# Fitting a helical minibinder to a response regulator

The surface covered by this binder consisted mainly of a helix near the target's C-terminus and the loop that follows it, a mix of hydrophobic side chains, serines and an aspartate. The target was a response regulator transcription factor from Sodaliphilus pleomorphus, and its partner was a 72-residue minibinder.

The target sequence: MMPTRVTIILPNAVEAVGLRHIVEEVSTASVSCYAALDATTARVVSKSDWYVTDESTFTAHTSFFLPKKDKTIVLTHQSSQVESSPYLLSVNDPEEIVITNVRRLLDTQNDCKAQSKLTQRETSVLKLVANGLTNKMIADRLNISVNTVLSHRKNITAKLGIKSVSGLSVYAIMNGIISLPDA

The starting binder: DERLKKKMEFGLSFYMNRMVVAYEQIMKLREEARKTGSKEIKEEIKKKKREFLQLIQQYDSLKREYRRLFGQ

Modelled complex:
């Protein structure tokens, strides 16, 4: 059995050292630390079990992190007064709260359960809808009838409760199906 | 229980709508940046992306709690 792999990507070295210590204190995970995410590093660490990063790094690399959001912990300097997120970690909380939260996050059993997801064909249709293709263009691209496209869109709407193209695009981005466009 | 469930479902819809608005604002700014090449507009896009990602975290937090309480 391979050990859990935790990758820390933090430009602040003191935070990185502190987080490594805490992760090693509460788990048997193998920890790797990087100051930044570049193309080479992204390839090397793409299959980690957990990621720890800060907000600026996360937003600079959304194509890497959004597909992995259910296993990415983001450090914040805000207190936990605003709605608590299980994947946000406040560095301003008391030490014991921080340690407890890291332990909880690494030991989650209910966070990333297999969700009822779209079928492979429905995901393909969703990608094309989110990219702005018409039903006729989707049908042509996938070599299926327009009526079949409409049936898939009906099933997508029923499963997601989302009818608008912008809403489907947001959903696709949230789940890593497409990337949030860079500038 | 059913009333709490419906209130949380309303909240999820509210956050989704806020994310859609932010997404549409990003797409408008991207078109403007493509036409002008403005560095100021590119910085505004980065700010809006941070806002959008924060909304995702808020939505995900509510969705997780909803799933915990109601198994969905």
């Amino acid at each position: 059995m391979m050990p859990t792999r935790v990758t820390i990507i933090l430009p602040n070295a003191v935070e990185a050292v502190g987080l490594r210590h805490i992760v090693e204190e509460v788990s048997t995970a193998s920890v790797s630390c990087y100051a930044a995410l570049d193309a080479t590093t992204a390839r090397v660490v793409s299959k980690s079990d957990w990621y720890v990063t800060d907000e600026s790094t996360f937003t600079a690399h959304t194509s890497f992190f959004l597909p992995k959001k259910d296993k990415t912990i983001v450090l914040t300097h805000q207190s936990s007064q605003v709605e608590s997120s299980p994947y946000l970690l406040s560095v301003n909380d008391p030490e014991e709260i921080v340690i407890t939260n890291v332990r909880r996050l690494l030991d989650t059993q209910n966070d990333c359960k297999a969700q009822s997801k779209l079928t492979q064909r429905e995901t393909s249709v969703l990608k094309l809808v989110a990219n702005g293709l018409t039903n006729k263009m989707i049908a042509d691209r996938l070599n299926i009838s327009v009526n079949t496209v409409l049936s898939h869109r009906k099933n997508i709407t029923a499963k997601l409760g989302i009818k608008s193209v912008s809403g489907l695009s947001v959903y696709a981005i949230m789940n890593g199906i497409i990337s949030l466009p860079d500038a | 229980d059913e009333r709490l469930k419906k209130k949380m479902e309303f909240g999820l819809s509210f956050y989704m709508n806020r994310m859609v608005v932010a997404y549409e604002q990003i797409m408008k700014l991207r078109e403007e940046a493509r036409k002008t090449g403005s560095k100021e507009i590119k910085e505004e896009i980065k700010k809006k992306k941070r806002e959008f990602l924060q909304l995702i975290q808020q939505y995900d937090s509510l969705k997780r709690e909803y799933r915990r309480l109601f198994g969905q």

All structures and verdicts on binding here came from computation, not from experiments.

In the starting model, the binder's first helix laid M19, V20 and Y23 against target V170. Its second helix set F52 against target V170, I173 and L180. Each variant was made from the working design, meaning the best one so far, and compared with it. Mutations always refer to the binder.

## The face of the second helix

We begin with Q54G/R64G. Binder Q54 had formed a hydrogen bond with target E55, while binder R64 had rested on target P86 and Y87 and hydrogen-bonded to the latter. Predicted binding was about the same, so the starting design stayed. Neither glycine held a contact, and binder K49 gained a hydrogen bond to the backbone of target P181. The lost interactions apparently contributed little on balance.

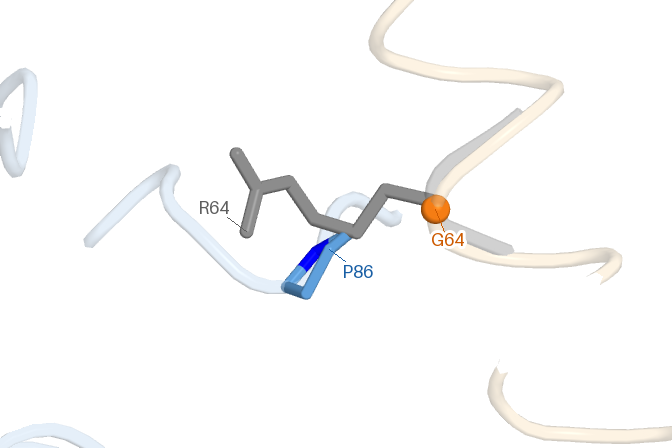
R64G near target P86, with the earlier binder overlaid on the new pose, the old side chain in gray, the new residue in orange and the target in blue. Here and below, any dashes link polar atoms that lie close in one sampled model; the description keeps to bonds found in a majority of the models.

Next came K49R/I56W. The lysine had touched target L180 and formed a salt bridge with D182, and the isoleucine had leaned on target M174. This pair was predicted to improve binding, and it became the working design.

In a shifted pose, binder R49 kept the salt bridge and hydrogen-bonded to the backbone of target L180 and P181. Binder W56 spread over target T100, R104, I173 and M174. Elsewhere, binder M16, Y23 and L53 reached target M174, P181 and L180 respectively, while contacts with target T59, T62 and K69 were lost. Arginine offers more hydrogen-bond donors than lysine, and tryptophan more surface than isoleucine, so either or both could have helped.

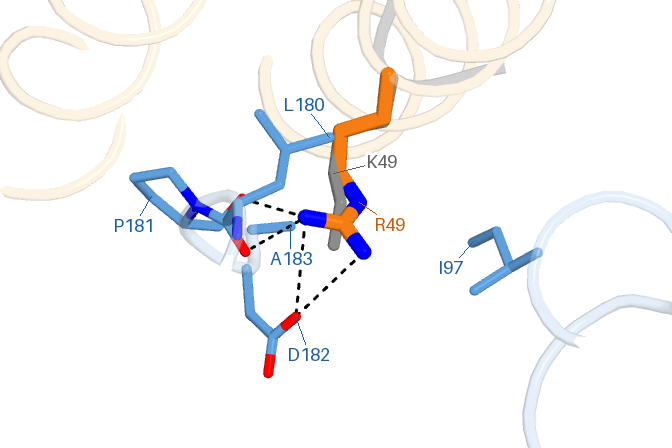
K49R among target I97, L180, P181, D182 and A183, with the earlier binder overlaid on the new pose.

F52L/Q57E changed the phenylalanine seated on target V170, I173 and L180, along with a glutamine that grazed target R103. It was predicted to impair binding severely and was dropped. Binder L52 touched only target M174, and E57 had no lasting partner. As the pose moved, binder Y23 and W56 found new contacts, but M16 and M19 lost target M174, and binder V20 lost target V170. Losing the ring seemed the likelier cause, though this pair alone could not establish that.

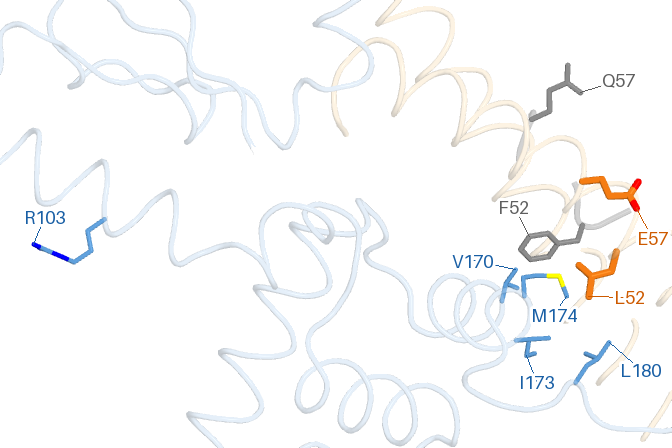
F52L/Q57E with target R103, V170, I173, M174 and L180.

## Polar positions on the second helix

In Q57E/R67L, the same mutation beside target R103 accompanied replacement of an arginine that had formed a salt bridge with target D111. Predicted binding held level, and neither mutation was kept. Neither new side chain engaged the target consistently. An exposed salt bridge competes with water, which may explain why this one was dispensable.

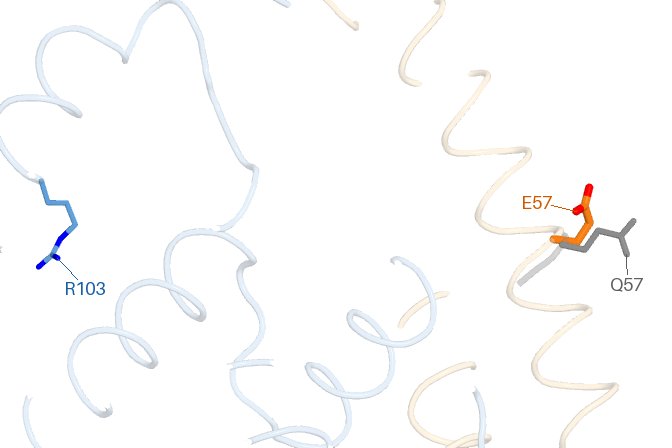
Q57E beside target R103.

D60N removed the charge from an aspartate that only brushed target R103 and M174. The variant was predicted to leave binding essentially unchanged, and the working design stood. The asparagine made no persistent contact, suggesting that the interface had little use for that charge.

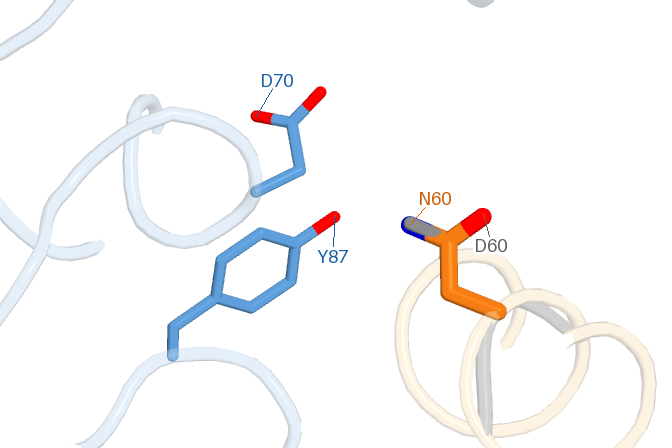
D60N with target D70 and Y87, the earlier binder superimposed on the new pose.

K39E/Q54R reversed the charge of a lysine with no regular target partner and added a positive charge where glutamine had skimmed target E96. No real change in binding was predicted, and the pair was set aside. Although arginine could in principle pair with that glutamate, neither new residue settled against the target.

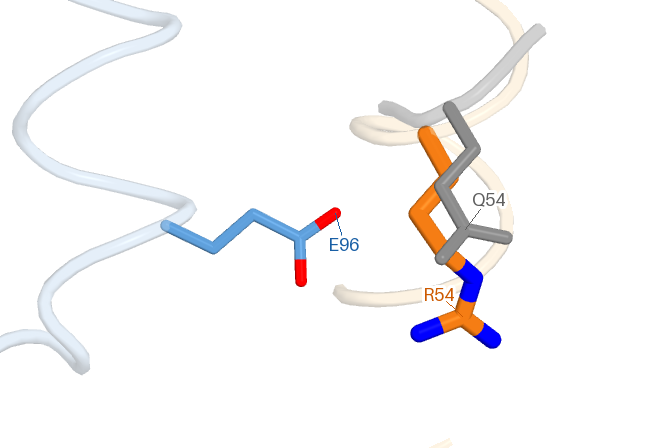
Q54R beside target E96.

## Along the target's C-terminal loop

R49Y replaced the arginine that had bonded to the backbone of target L180 and P181 and paired with D182. The tyrosine was predicted to impair binding greatly, so arginine stayed.

The new ring touched target T59, T62 and the stretch from L180 to A183, and it still hydrogen-bonded to the P181 backbone. But the salt bridge and the L180 hydrogen bond were gone. The pose also shifted, separating binder Y23, F52 and L53 from target P181, I173 and L180 respectively. Broader local contact probably could not repay the lost polar bonds and disturbed packing.

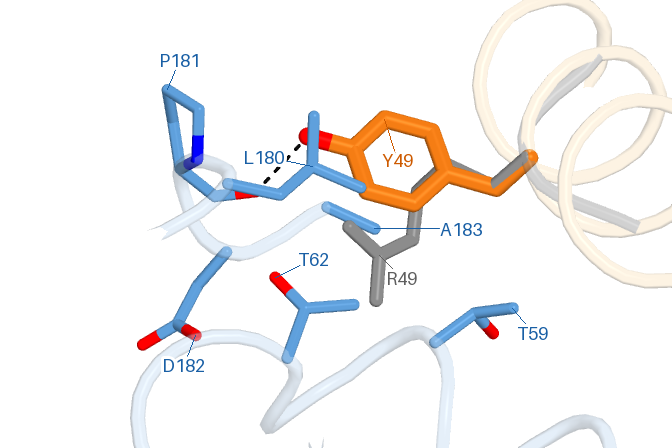
R49Y with target T59, T62 and L180 through A183, the earlier binder overlaid on the new pose.

I45V trimmed a side chain that lay against target A183. Modelled binding hardly moved, and isoleucine was retained. Valine still reached target A183, now joined by binder K46, so the smaller branched residue appeared sufficient.

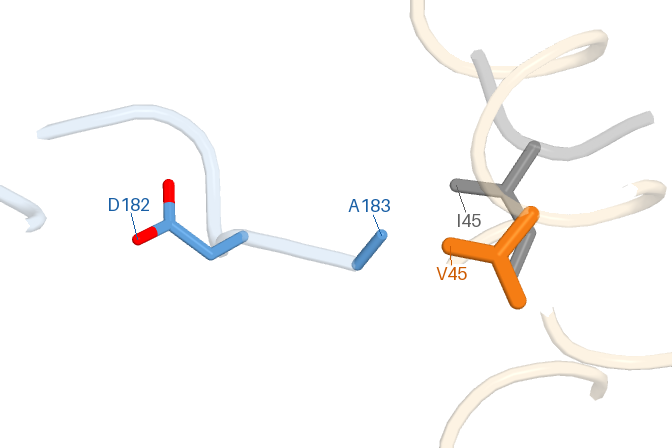
I45V beside target D182 and A183.

## Across the target's last helix and its margins

On the binder's first helix, Y23L replaced a tyrosine spanning target S166, S169, V170, I173 and P181. This mutation was predicted to impair binding and was discarded. Leucine kept those partners except S166, while binder M16 gained target V170. A long, flat ring presumably covered this stretch better than a shorter, branched chain.

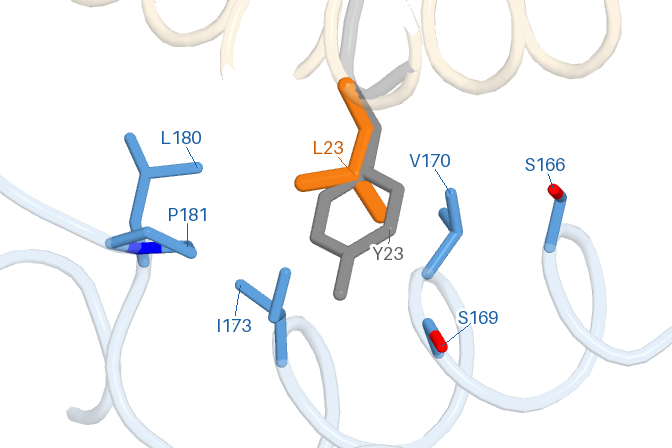
Y23L against target S166, S169, V170, I173, L180 and P181, with the earlier binder superimposed on the new pose.

D60P returned to the aspartate at the fringe of target R103 and M174. Proline was predicted to impair binding, and the working design was left alone. It made no stable contact, and binder M16 picked up target V170, neither of which explains the decline. Since asparagine had been tolerated, the likely trouble was the backbone: proline lacks the amide hydrogen that a helix uses for its internal bonds.

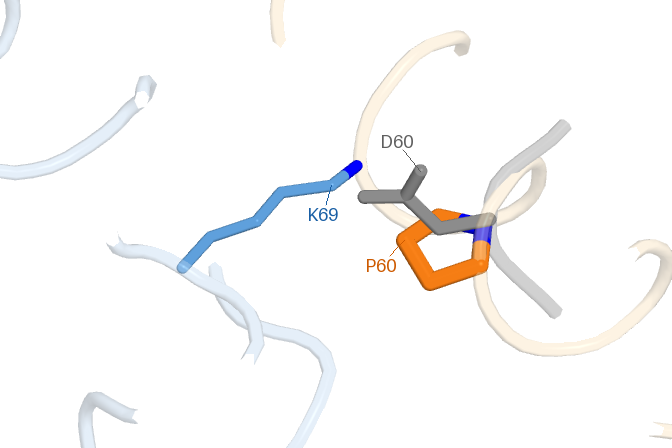
D60P with target K69, the earlier binder overlaid on the new pose.

R49Y/F52Q altered both the arginine holding target L180 through D182 and the phenylalanine on target V170, I173 and L180. Together they were predicted to impair binding sharply and were rejected. The binder could not be placed reliably, leaving no new contacts to interpret. R49Y had been damaging alone, and a polar amide facing hydrophobic residues may have added to the harm.

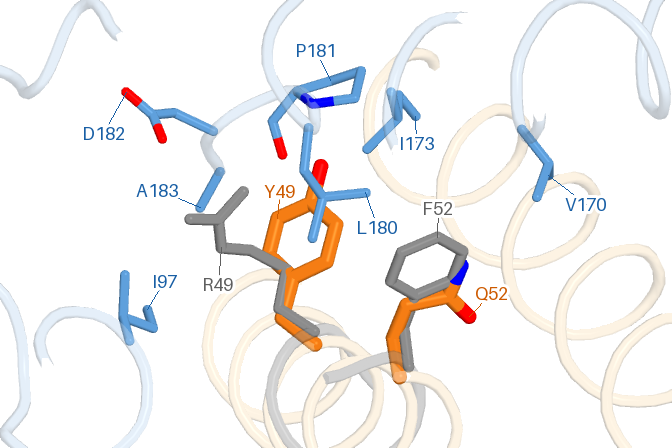
R49Y/F52Q overlaid on the earlier design's pose, with target I97, V170, I173 and L180 through A183.

R67K kept a positive charge at the position paired with target D111. Binding was predicted to stay much as it was, and arginine remained. Lysine did not maintain the salt bridge, which, like the earlier leucine, suggested that the bridge mattered little.

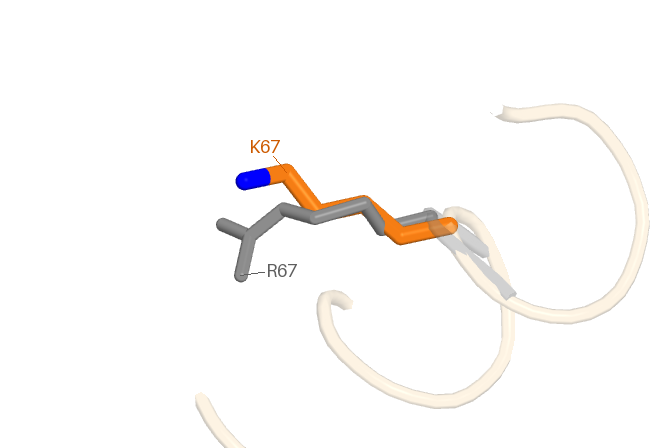
R67K, with the earlier binder superimposed on the new pose and no target residue near enough to draw.

M19V/Y23E changed a methionine lying on target V170 and M174, plus the tyrosine reaching from target S166 across V170 and I173 to P181. The combination was predicted to impair binding heavily and went no further. No trustworthy pose emerged. Glutamate would bring charge to a largely nonpolar patch, while valine is shorter than methionine and less suited to helices, but their effects could not be separated.

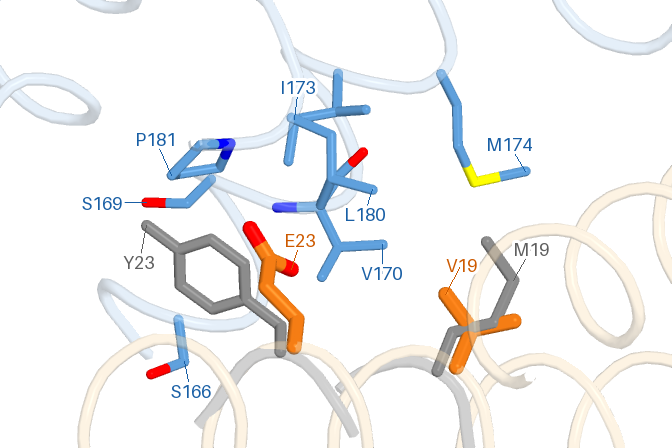
M19V/Y23E overlaid on the earlier design's pose, with target S166, S169, V170, I173, M174, L180 and P181.

E24K/R30G involved two polar contacts of the first helix. The glutamate had hydrogen-bonded to target S166, and the arginine had rested on target P181 while bonding to the D182 backbone. The variant was predicted to impair binding and was not adopted. Binder K24 still touched target S166 but without the hydrogen bond, the glycine made no lasting contact, and binder L53 lost target L180. Either missing bond, or glycine's flexibility, might have been responsible.

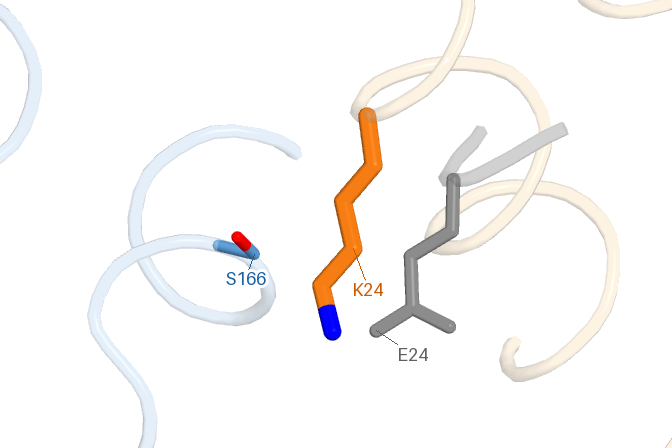
E24K beside target S166.

F52L was then made by itself, at the position contacting target V170, I173 and L180. It was predicted to impair binding by a wide margin, so phenylalanine stayed. Leucine again touched only target M174 in a displaced pose. Binder M16 and M19 lost target M174, and binder V20 lost target V170, although new contacts formed with target I162, L180 and P181. F52L was thus enough to account for the earlier F52L/Q57E result, and the ring probably helped seat both binder helices.

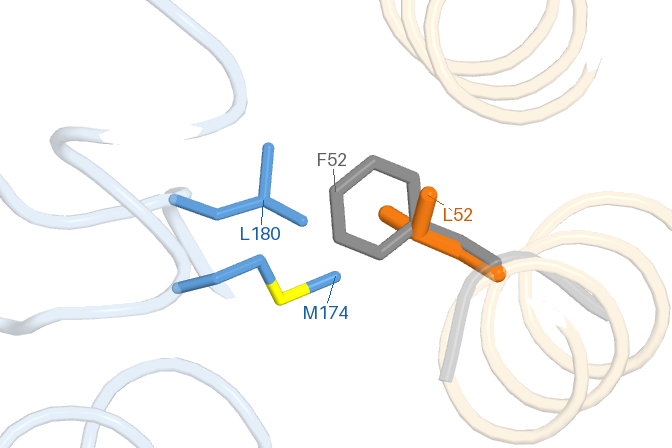
F52L with target M174 and L180, the earlier binder overlaid on the new pose.

Q57E/D60N in effect moved a negative charge one turn along the second helix. Both original residues had grazed target R103, and the aspartate had also brushed target M174. Predicted binding was comparable, leaving the working design in place. Binder E57 now lay against target R103, while the asparagine lightly touched target R103 and D107. No salt bridge appeared, and this margin seemed indifferent to where the charge sat.

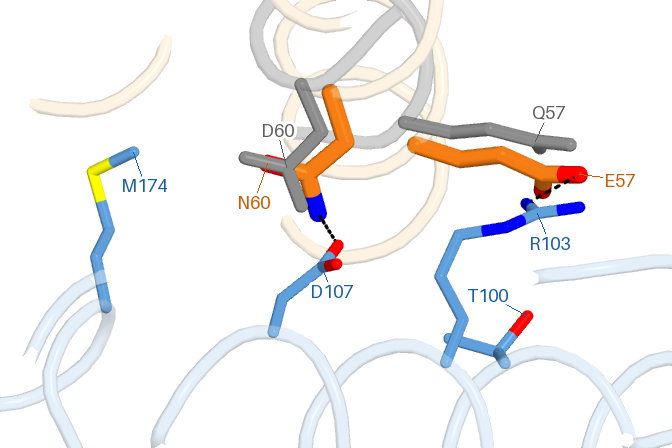
Q57E/D60N with target T100, R103, D107 and M174.

M16F exchanged a first-helix methionine whose only partner had been target M174. Phenylalanine was predicted to improve binding, and it joined K49R/I56W in the working design. The ring kept target M174 and added I162, G167, V170 and Y171, while binder V20 also reached target G167. Glycine leaves room on a helix surface, and a rigid ring plausibly filled that space while burying the surrounding hydrophobic side chains.

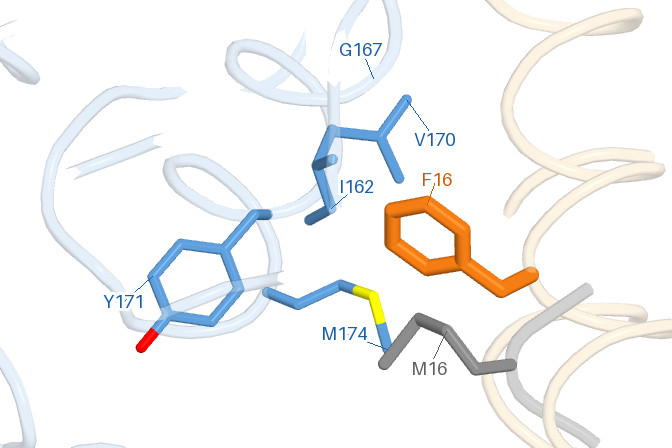
M16F among target I162, G167, V170, Y171 and M174.

D60N was tried on this new background, where the aspartate had no consistent target contact. It was predicted to be about neutral for binding and was not carried forward. The pose shifted, yet the asparagine likewise found no partner, in keeping with a minor role for this side chain.

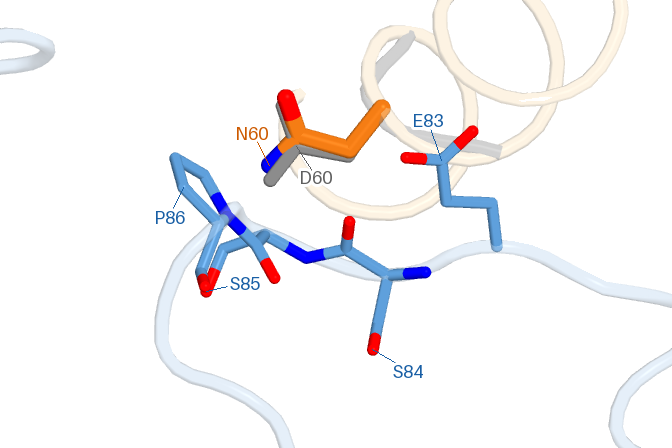
D60N with target E83, S84, S85 and P86, the earlier binder superimposed on the new pose.

## The interface as a whole

The best design carried M16F/K49R/I56W. Together these mutations were predicted to improve binding greatly over the start, and the interface was modelled with confidence.

Its sequence: DERLKKKMEFGLSFYFNRMVVAYEQIMKLREEARKTGSKEIKEEIKKKRREFLQLWQQYDSLKREYRRLFGQ

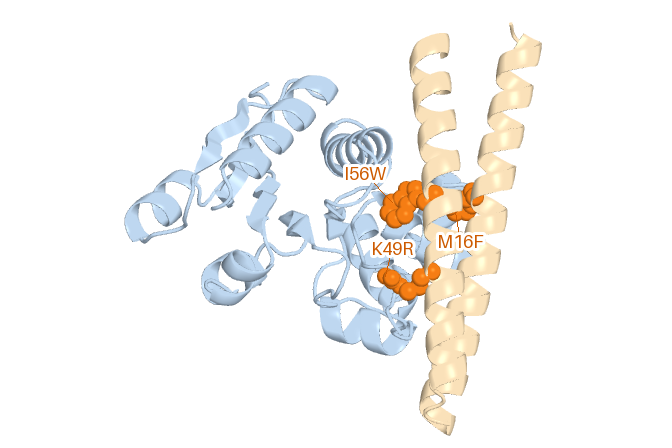
The final complex, with the target in pale blue, the binder in pale orange and the side chains of M16F/K49R/I56W as orange spheres.

So what did this target want from a binder? The predictions favored broad hydrophobic cover over target V170, I173 and M174, with aromatic rings at binder positions 16, 23 and 52. Phenylalanine outdid methionine at 16, and leucine fell short at 23 and far short at 52. Binder M19, V20, W56 and Y59 completed that cover, although the benefit of W56 was never separated from that of R49.

At the target's terminal loop, the predictions favored arginine at binder position 49, able to reach both the backbone and the charge of target D182. Binder E24 and R30, tested only together, were also worth keeping for their apparent hold on target S166 and the loop.

Binder positions 39, 45, 54, 57, 64 and 67 tolerated substitution without predicted gain, as did position 60 with asparagine. The changes to avoid, by these predictions, were shrinking the central rings or making them polar, trading R49 for tyrosine, and putting proline at position 60 of the second helix.